The target is the ferredoxin subunit of a non-heme iron oxygenase from Sporichthya sp.

Target sequence: MGPVDDVKPGFLRQVSVDGVGLCVGRLMDGTLFAVDEMCTHEEVSLVDGYVDGDEVECPAHGSRFDVRTGAVTGEPARVPVRCFALRVEGEKTFVAL

Starting minibinder: SPLTRKEELAIAERELLWGLEYYQEMVKRLKVKIKESKAKLKRLEKEGGPGAEKGARETKSLIALNKKPLAKFKRDIKETKAKLKEVRAQ

Computed backbone of the complex, before any changes:
């Protein structure tokens, strides 16, 4: 698994760590985040979705999640996504499980 | 130490430019998605039958769903451009 420092603000990237699929993104203030890759409503990758403020929106049915807490902020999802820590090693940033 | 006014304006401009890049890319992608969905819908309507009719209903729903973020990102572009003009006029 490589560093995620080149993720541009607003954009999302799929990252796998030890077989766990993650959605990594960067907010407009430059903050990196990592959450579960899959929407909890249906098995749709959040990587194909949209960032709006601190939320990611699933492209299938419009579920929304706060990326700092994992909380559902918009239906139809009812179950939060997990949030994962970011680890700095030297000048590189990695996702940690 | 506190940022100077010049440094604050430079940060604000950079963040606005980052947002503009993202919003413009999302509009581009959503327009392509909708165009491709409309082409798929035409094929399904020509094919006919129960499977194609179900696919057509789903495709219509997806087109409607994608129009919402498209409209939102277009507004974001307009607002971001207005804010850039204000920052650059300082």

Nothing here rests on measured binding; every structure and every outcome is a computed prediction.

For predicted binding to the target, E15R is beneficial. E15, in the binder's first helix, has no lasting contact, and the arginine only brushes the target's loop residues M28 and D29. So light a touch suggests that the gain comes from removing a negative charge near that aspartate. E15R enters the working design.

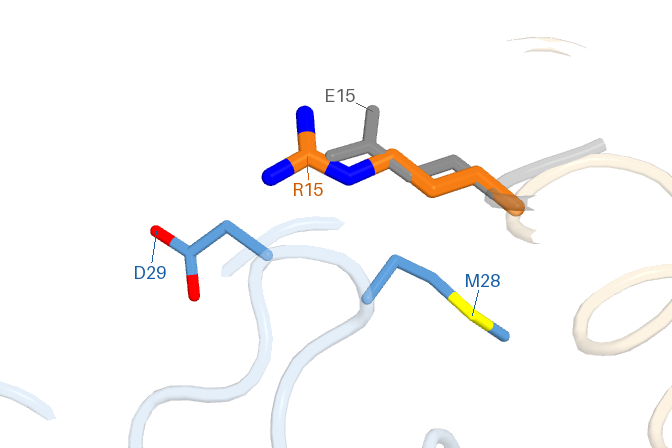
E15R near the target's M28 and D29, with the old side chain gray, the new one orange and target residues blue. The close-ups each come from a single predicted structure, whose polar contacts are dashed; the description keeps to bonds found in a majority of the models.

The next step evaluates W18R+E21N, and the result is modelled as a far looser binder than the working design. In the first helix, W18 rests against the target's P9 and E21 forms a salt bridge with its K8. The variant cannot be placed reliably on the target. Giving up both a broad nonpolar surface and a complementary charge is a plausible cause.

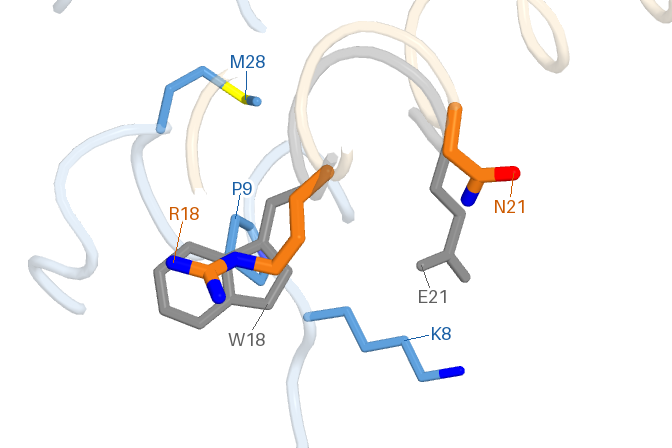
W18R+E21N with the target's K8, P9 and M28.

Should the binder carry L65S, its affinity is expected to hold roughly steady. L65, in the second helix, lies against the target's loop residues A60 and H61, whereas serine merely skims P59 and A60. The leucine's packing apparently contributes little here, and the working design is unchanged.

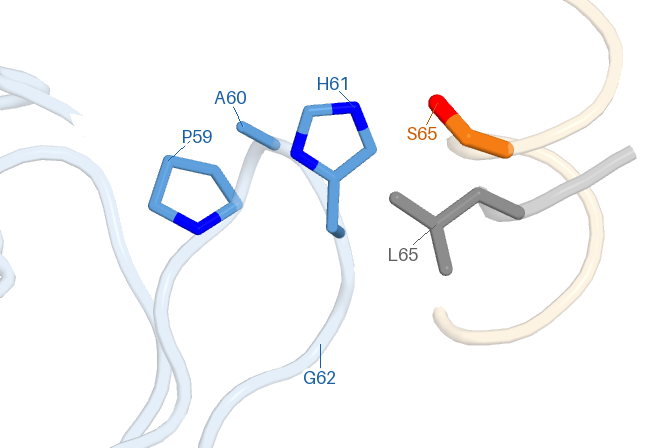
L65S beside the target's P59, A60, H61 and G62.

K33R+K68R+P69V proves favorable for computed binding. The binder's K33 hydrogen-bonds to the target's Y50; arginine, with its branched set of donors, keeps that bond and also reaches the backbone of D48. V69 sits against Y50 as proline did and may suit the second helix better, while position 68 still has no steady partner. Elsewhere, the binder's Y22 gains packing with the target's V51, M26 meets Y50, and L65 trades A60 for G62. The substitutions share the credit, and all are carried forward.

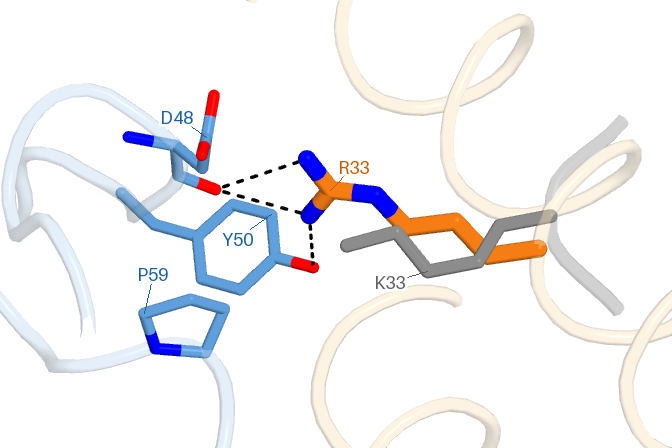
K33R with the target's D48, Y50 and P59.

With W18I+R33D, the binder is predicted to hold the target far more loosely. The smaller I18 still meets the target's P9, but D33 makes neither of the arginine's hydrogen bonds and puts a negative charge where the target already has D48. The binder's R29 takes over the bond to the D48 backbone, evidently without making up the loss, and its Y23 comes away from the target's M28.

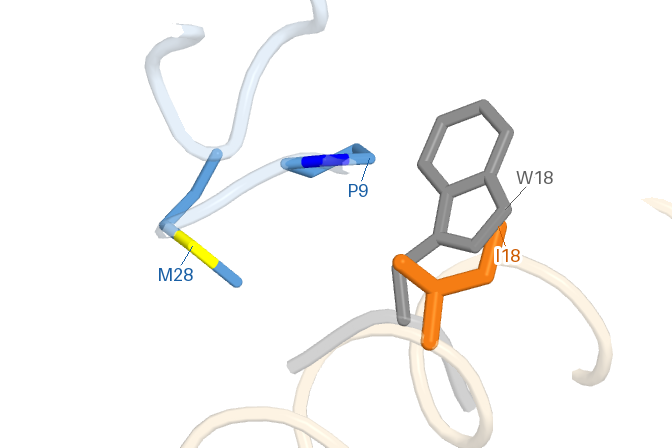
W18I against the target's P9 and M28.

If the first helix takes Y23F+E25Y+L30F, predicted affinity falls steeply. Y25 lies against the target's F11 as glutamate did, but F23 scarcely reaches M28 and F30 scarcely reaches Y50, where their predecessors were well seated. The binder's Y22 loses its packing with V51, and R33 its bond to Y50. New contacts from Y22 to the target's G10 backbone and from R29 to D48 do not compensate. The added rings may disturb how the helix sits.

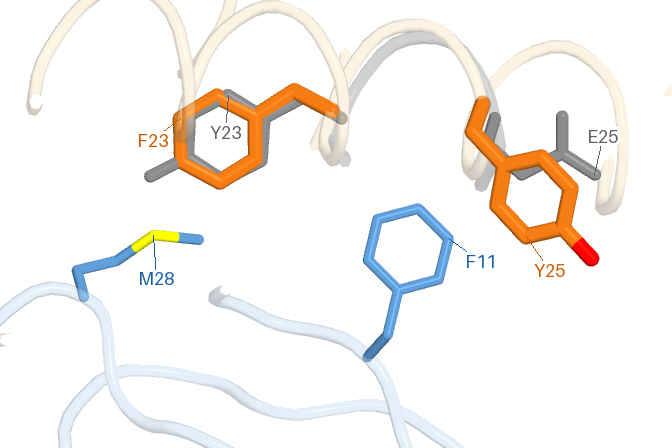
E25Y and Y23F with the target's F11 and M28.

In the model, N66S is of little consequence for binding. The asparagine, in the binder's second helix, only grazes the target's Y50 and P59, and serine has no lasting contact. The binder's M26 also slips off Y50, so both contacts seem dispensable. The working design keeps N66.

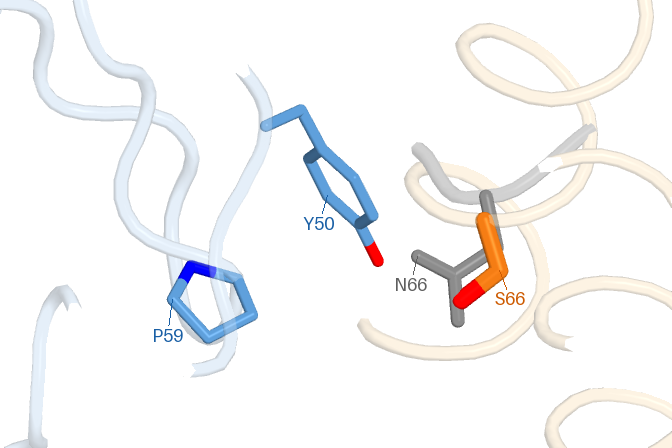
N66S near the target's Y50 and P59.

Under evaluation next is E21D+R29L, which yields a tighter predicted binder than the working design. D21 preserves the salt bridge to the target's K8 with a shorter side chain, which may have less freedom to lose on binding. Binder position 29 exchanges a faint contact with the target's F11 for an equally faint one with Y50. These contacts do not explain the gain or show which substitution supplies it. Both join the working design.

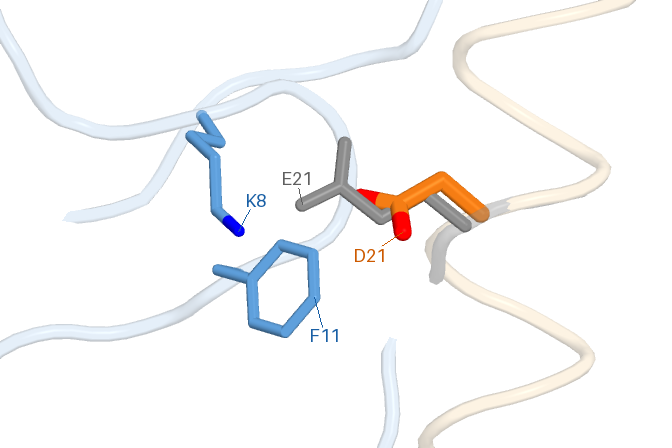
E21D with the target's K8 and F11.

Should the second helix carry N66D+R68K+V69R, affinity is expected to fall. In the working design, R68 now forms a salt bridge with the target's E57, which lysine fails to keep. R69 takes up that bridge, lies against Y50 and P59, and hydrogen-bonds to the backbone of C58 and P59, while D66 stays marginal. However, the binder's R33 loses its bond to the D48 backbone and L65 leaves the target's G62. The long arginine may win its contacts at the expense of the existing fit.

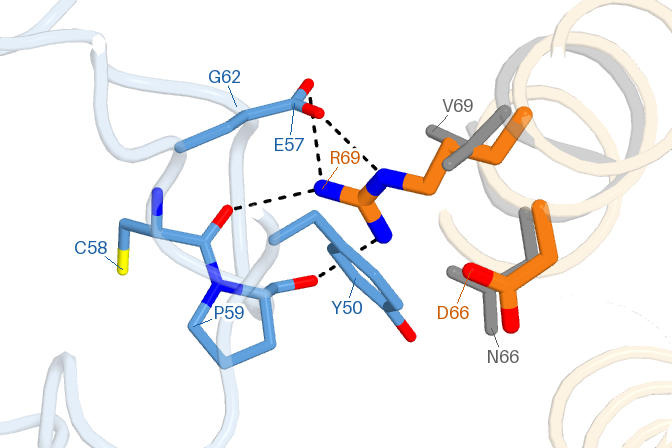
V69R and N66D with the target's Y50, E57, C58, P59 and G62.

For computed binding, L62N+N66R+F73M is harmful. Binder positions 62 and 66 are peripheral before and after, the former near the target's A60 and the latter near Y50. M73 still lies against Y50, but offers a flexible chain in place of a flat ring, and the binder's R33 loses its hydrogen bond to that tyrosine. A poorer fit around Y50 is a reasonable inference.

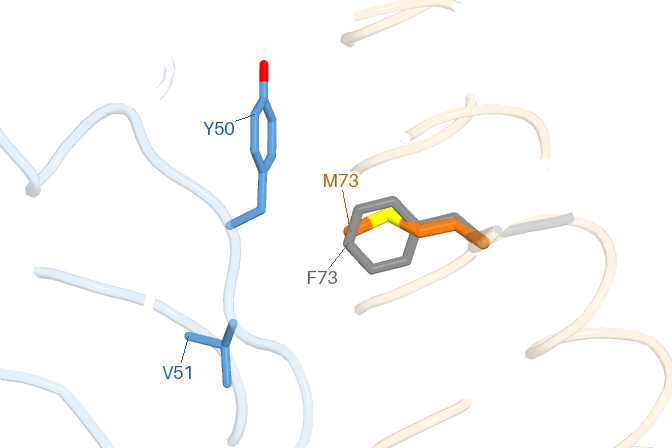
F73M with the target's Y50 and V51.

The variant with R15L+F73M is modelled as a looser binder than the working design. By this stage, R15 lies against the target's D29 and hydrogen-bonds to its backbone. A leucine side chain cannot donate that bond, and it only skirts the target's P9, M28, D29 and G30. M73 again stays on Y50. Its presence in this step and the previous one casts suspicion on it, without isolating its effect.

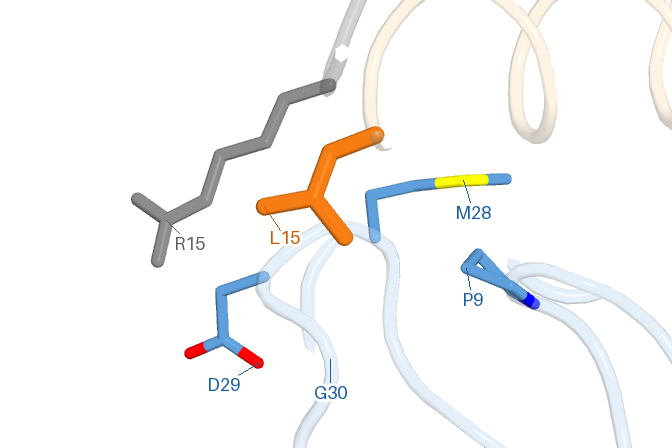
R15L beside the target's P9, M28, D29 and G30.

If the binder acquires R15Q+L30Y+L65E, its computed affinity drops sharply. Q15 loses the bond to the target's D29, and Y30 only brushes D48, G49 and Y50 in place of leucine's packing against Y50. E65 gives up the target's H61 and G62 and brings a like charge close to E57. Since serine was tolerated there, repulsion seems likelier to matter than the missing leucine. As in the step with L30F, the binder's Y22 loses its packing with V51 and R33 its bond to Y50, while Y22 gains a bond to the G10 backbone. Binder K72 also settles against Y50.

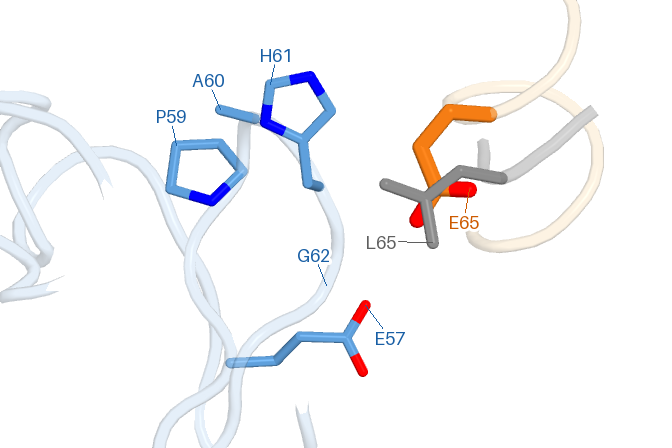
L65E with the target's E57, P59, A60, H61 and G62.

W18I+L62S is detrimental to predicted binding. The binder's W18 now spans the target's P9 and M28, but isoleucine covers only P9, and the nearby R15 no longer lies against D29. S62 gives up the leucine's slight contact with the target's P59 and A60, while the binder's N66 gains a hydrogen bond to Y50. Loss of the broad indole surface is the likelier cause, though the serine may contribute.

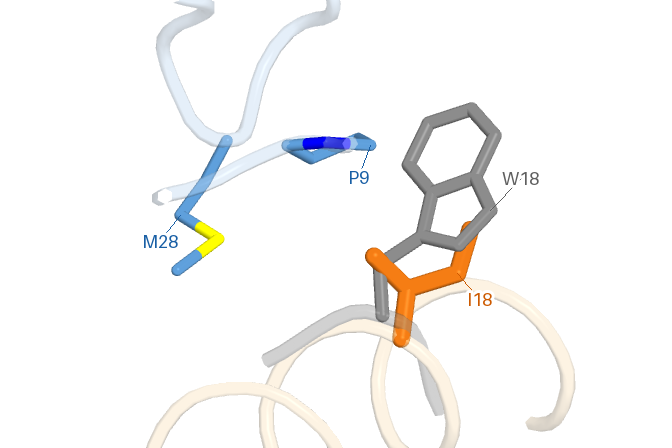
W18I with the target's P9 and M28.

Evaluated alone, R33F gives a far weaker predicted binder. Phenylalanine cannot replace the arginine's hydrogen bonds to the target's D48 backbone and Y50, and it finds no stable contact of its own. The binder's L65 also leaves the target's G62. This substitution isolates position 33 and suggests that it needs long, positively charged donors more than bulk.

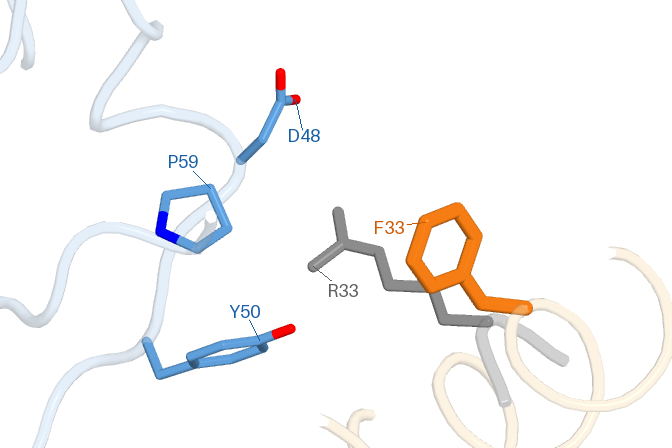
R33F near the target's D48, Y50 and P59.

Should the binder carry R15V+L29F+F73M, its affinity is expected to fall a long way. The substitutions remove the side chain that bonds to the target's D29 and alter two nonpolar neighbors of its Y50, the lightly engaged L29 and the closely packed F73. No trustworthy binding mode emerges, so new contacts cannot explain the loss.

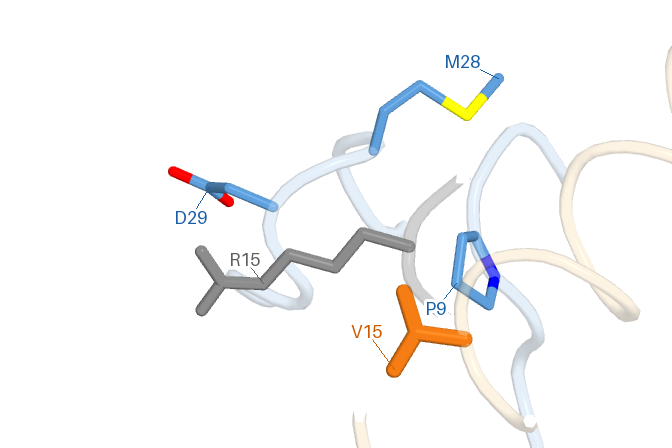
R15V with the target's P9, M28 and D29.

For modelled binding, R15Y+Y22Q is very harmful. Besides replacing the binder's partner for D29, it removes Y22, which nestles among the target's G10, F11, M28 and V51 and hydrogen-bonds to the V51 backbone. The variant's position on the target is uncertain. Glutamine can form hydrogen bonds but has no ring to fill such a site, making it the stronger suspect.

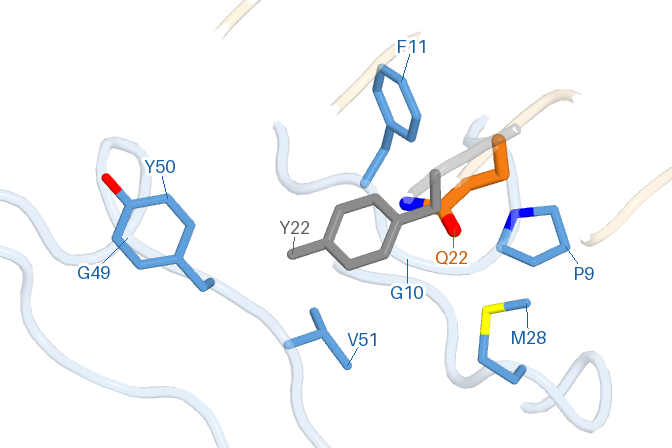
Y22Q among the target's P9, G10, F11, M28, G49, Y50 and V51.

The combination R33N+L62I+F73L is computed to bind much more loosely than the working design. Here too the complex cannot be modelled with confidence. Asparagine probably lacks the reach for the arginine's bonds to the target's D48 and Y50, and L73 removes an aromatic partner of Y50. L62I conservatively changes a binder residue that has only a glancing contact with the target's P59 and A60.

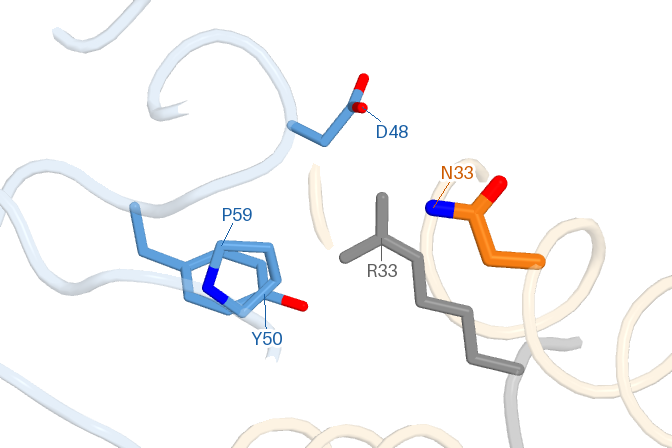
R33N with the target's D48, Y50 and P59.

If E25S+R68Q+V69A is introduced, predicted affinity declines. S25 still meets the target's F11, but the uncharged Q68 loses the salt bridge to E57, and A69 no longer reaches Y50. The binder's N66 gains a hydrogen bond to Y50, which apparently cannot offset those losses along the second helix.

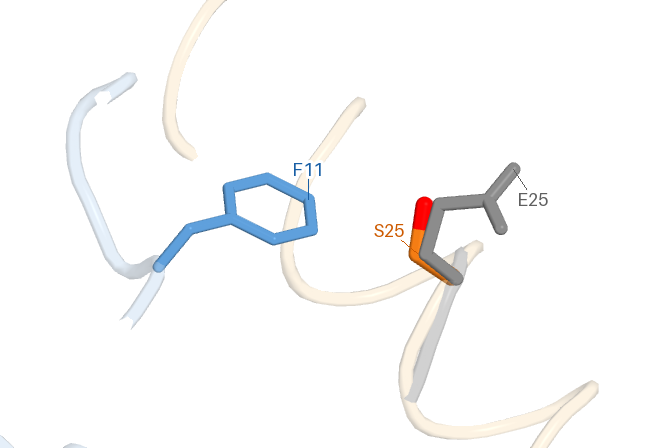
E25S against the target's F11.

R15Q+A82E makes little difference to predicted binding. Q15 gives up the backbone bond to the target's D29 and only brushes M28 and D29, while binder position 82 has no steady contact either way. The arginine's bond thus looks dispensable, consistent with E15R helping mainly by removing an acid. It also suggests that the large loss with R15Q+L30Y+L65E arose at positions 30 or 65. The working design stands.

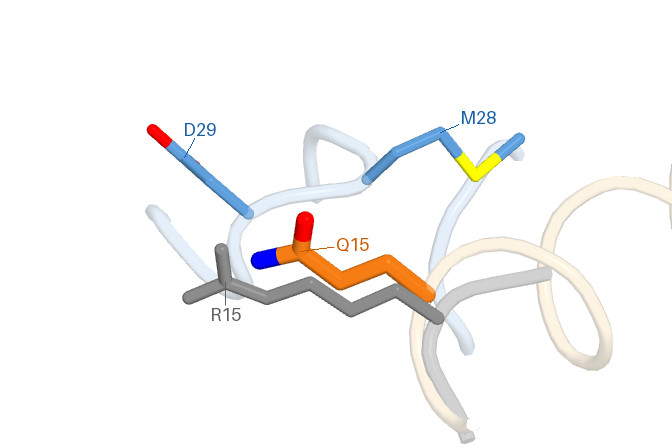
R15Q near the target's M28 and D29.

The best design overall carries E15R+E21D+R29L+K33R+K68R+P69V. It has a confidently modelled interface and is predicted to bind far better than the starting minibinder.

Its sequence is: SPLTRKEELAIAERRLLWGLDYYQEMVKLLKVRIKESKAKLKRLEKEGGPGAEKGARETKSLIALNKRVLAKFKRDIKETKAKLKEVRAQ

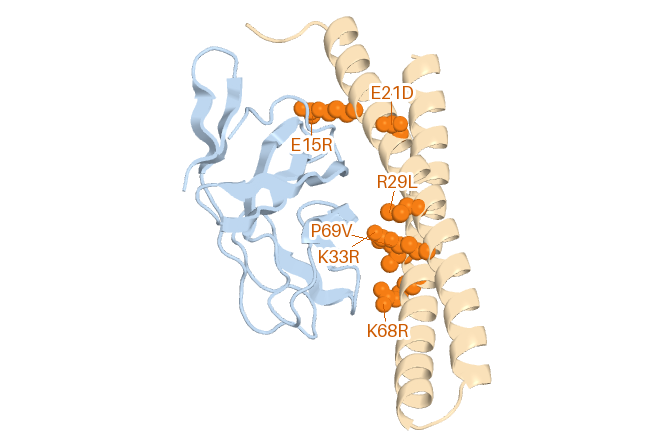
The whole final complex, with the target pale blue, the binder pale orange and side chains that differ from the start as orange spheres.

The predictions favor a binder that surrounds the target's Y50 with nonpolar side chains from both helices: M26, L30, V69 and F73. Beside them, arginine at 33 bonds to Y50 and the D48 backbone, and it has the clearest individual support. The first helix also supplies large aromatics, Y22 for the target's G10, F11, M28 and V51, and W18 for P9 and M28, while E25 lies against F11.

Around this core, the favored charges complement the target's: binder D21 faces K8, R68 faces E57, and K72, never varied, faces D52. Position 15 accepts arginine or glutamine near the target's D29, and serine is tolerated at 65 or 66.

The predictions argue against phenylalanine at 33. From combined substitutions, and so less firmly, they also disfavor short side chains at 33, acids at 33 or 65, aromatics at 30, alanine or arginine at 69, and loss of the rings at 18, 22 or 73. Above all, they favor keeping the fit around the target's Y50, even where a substitution offers new contacts elsewhere.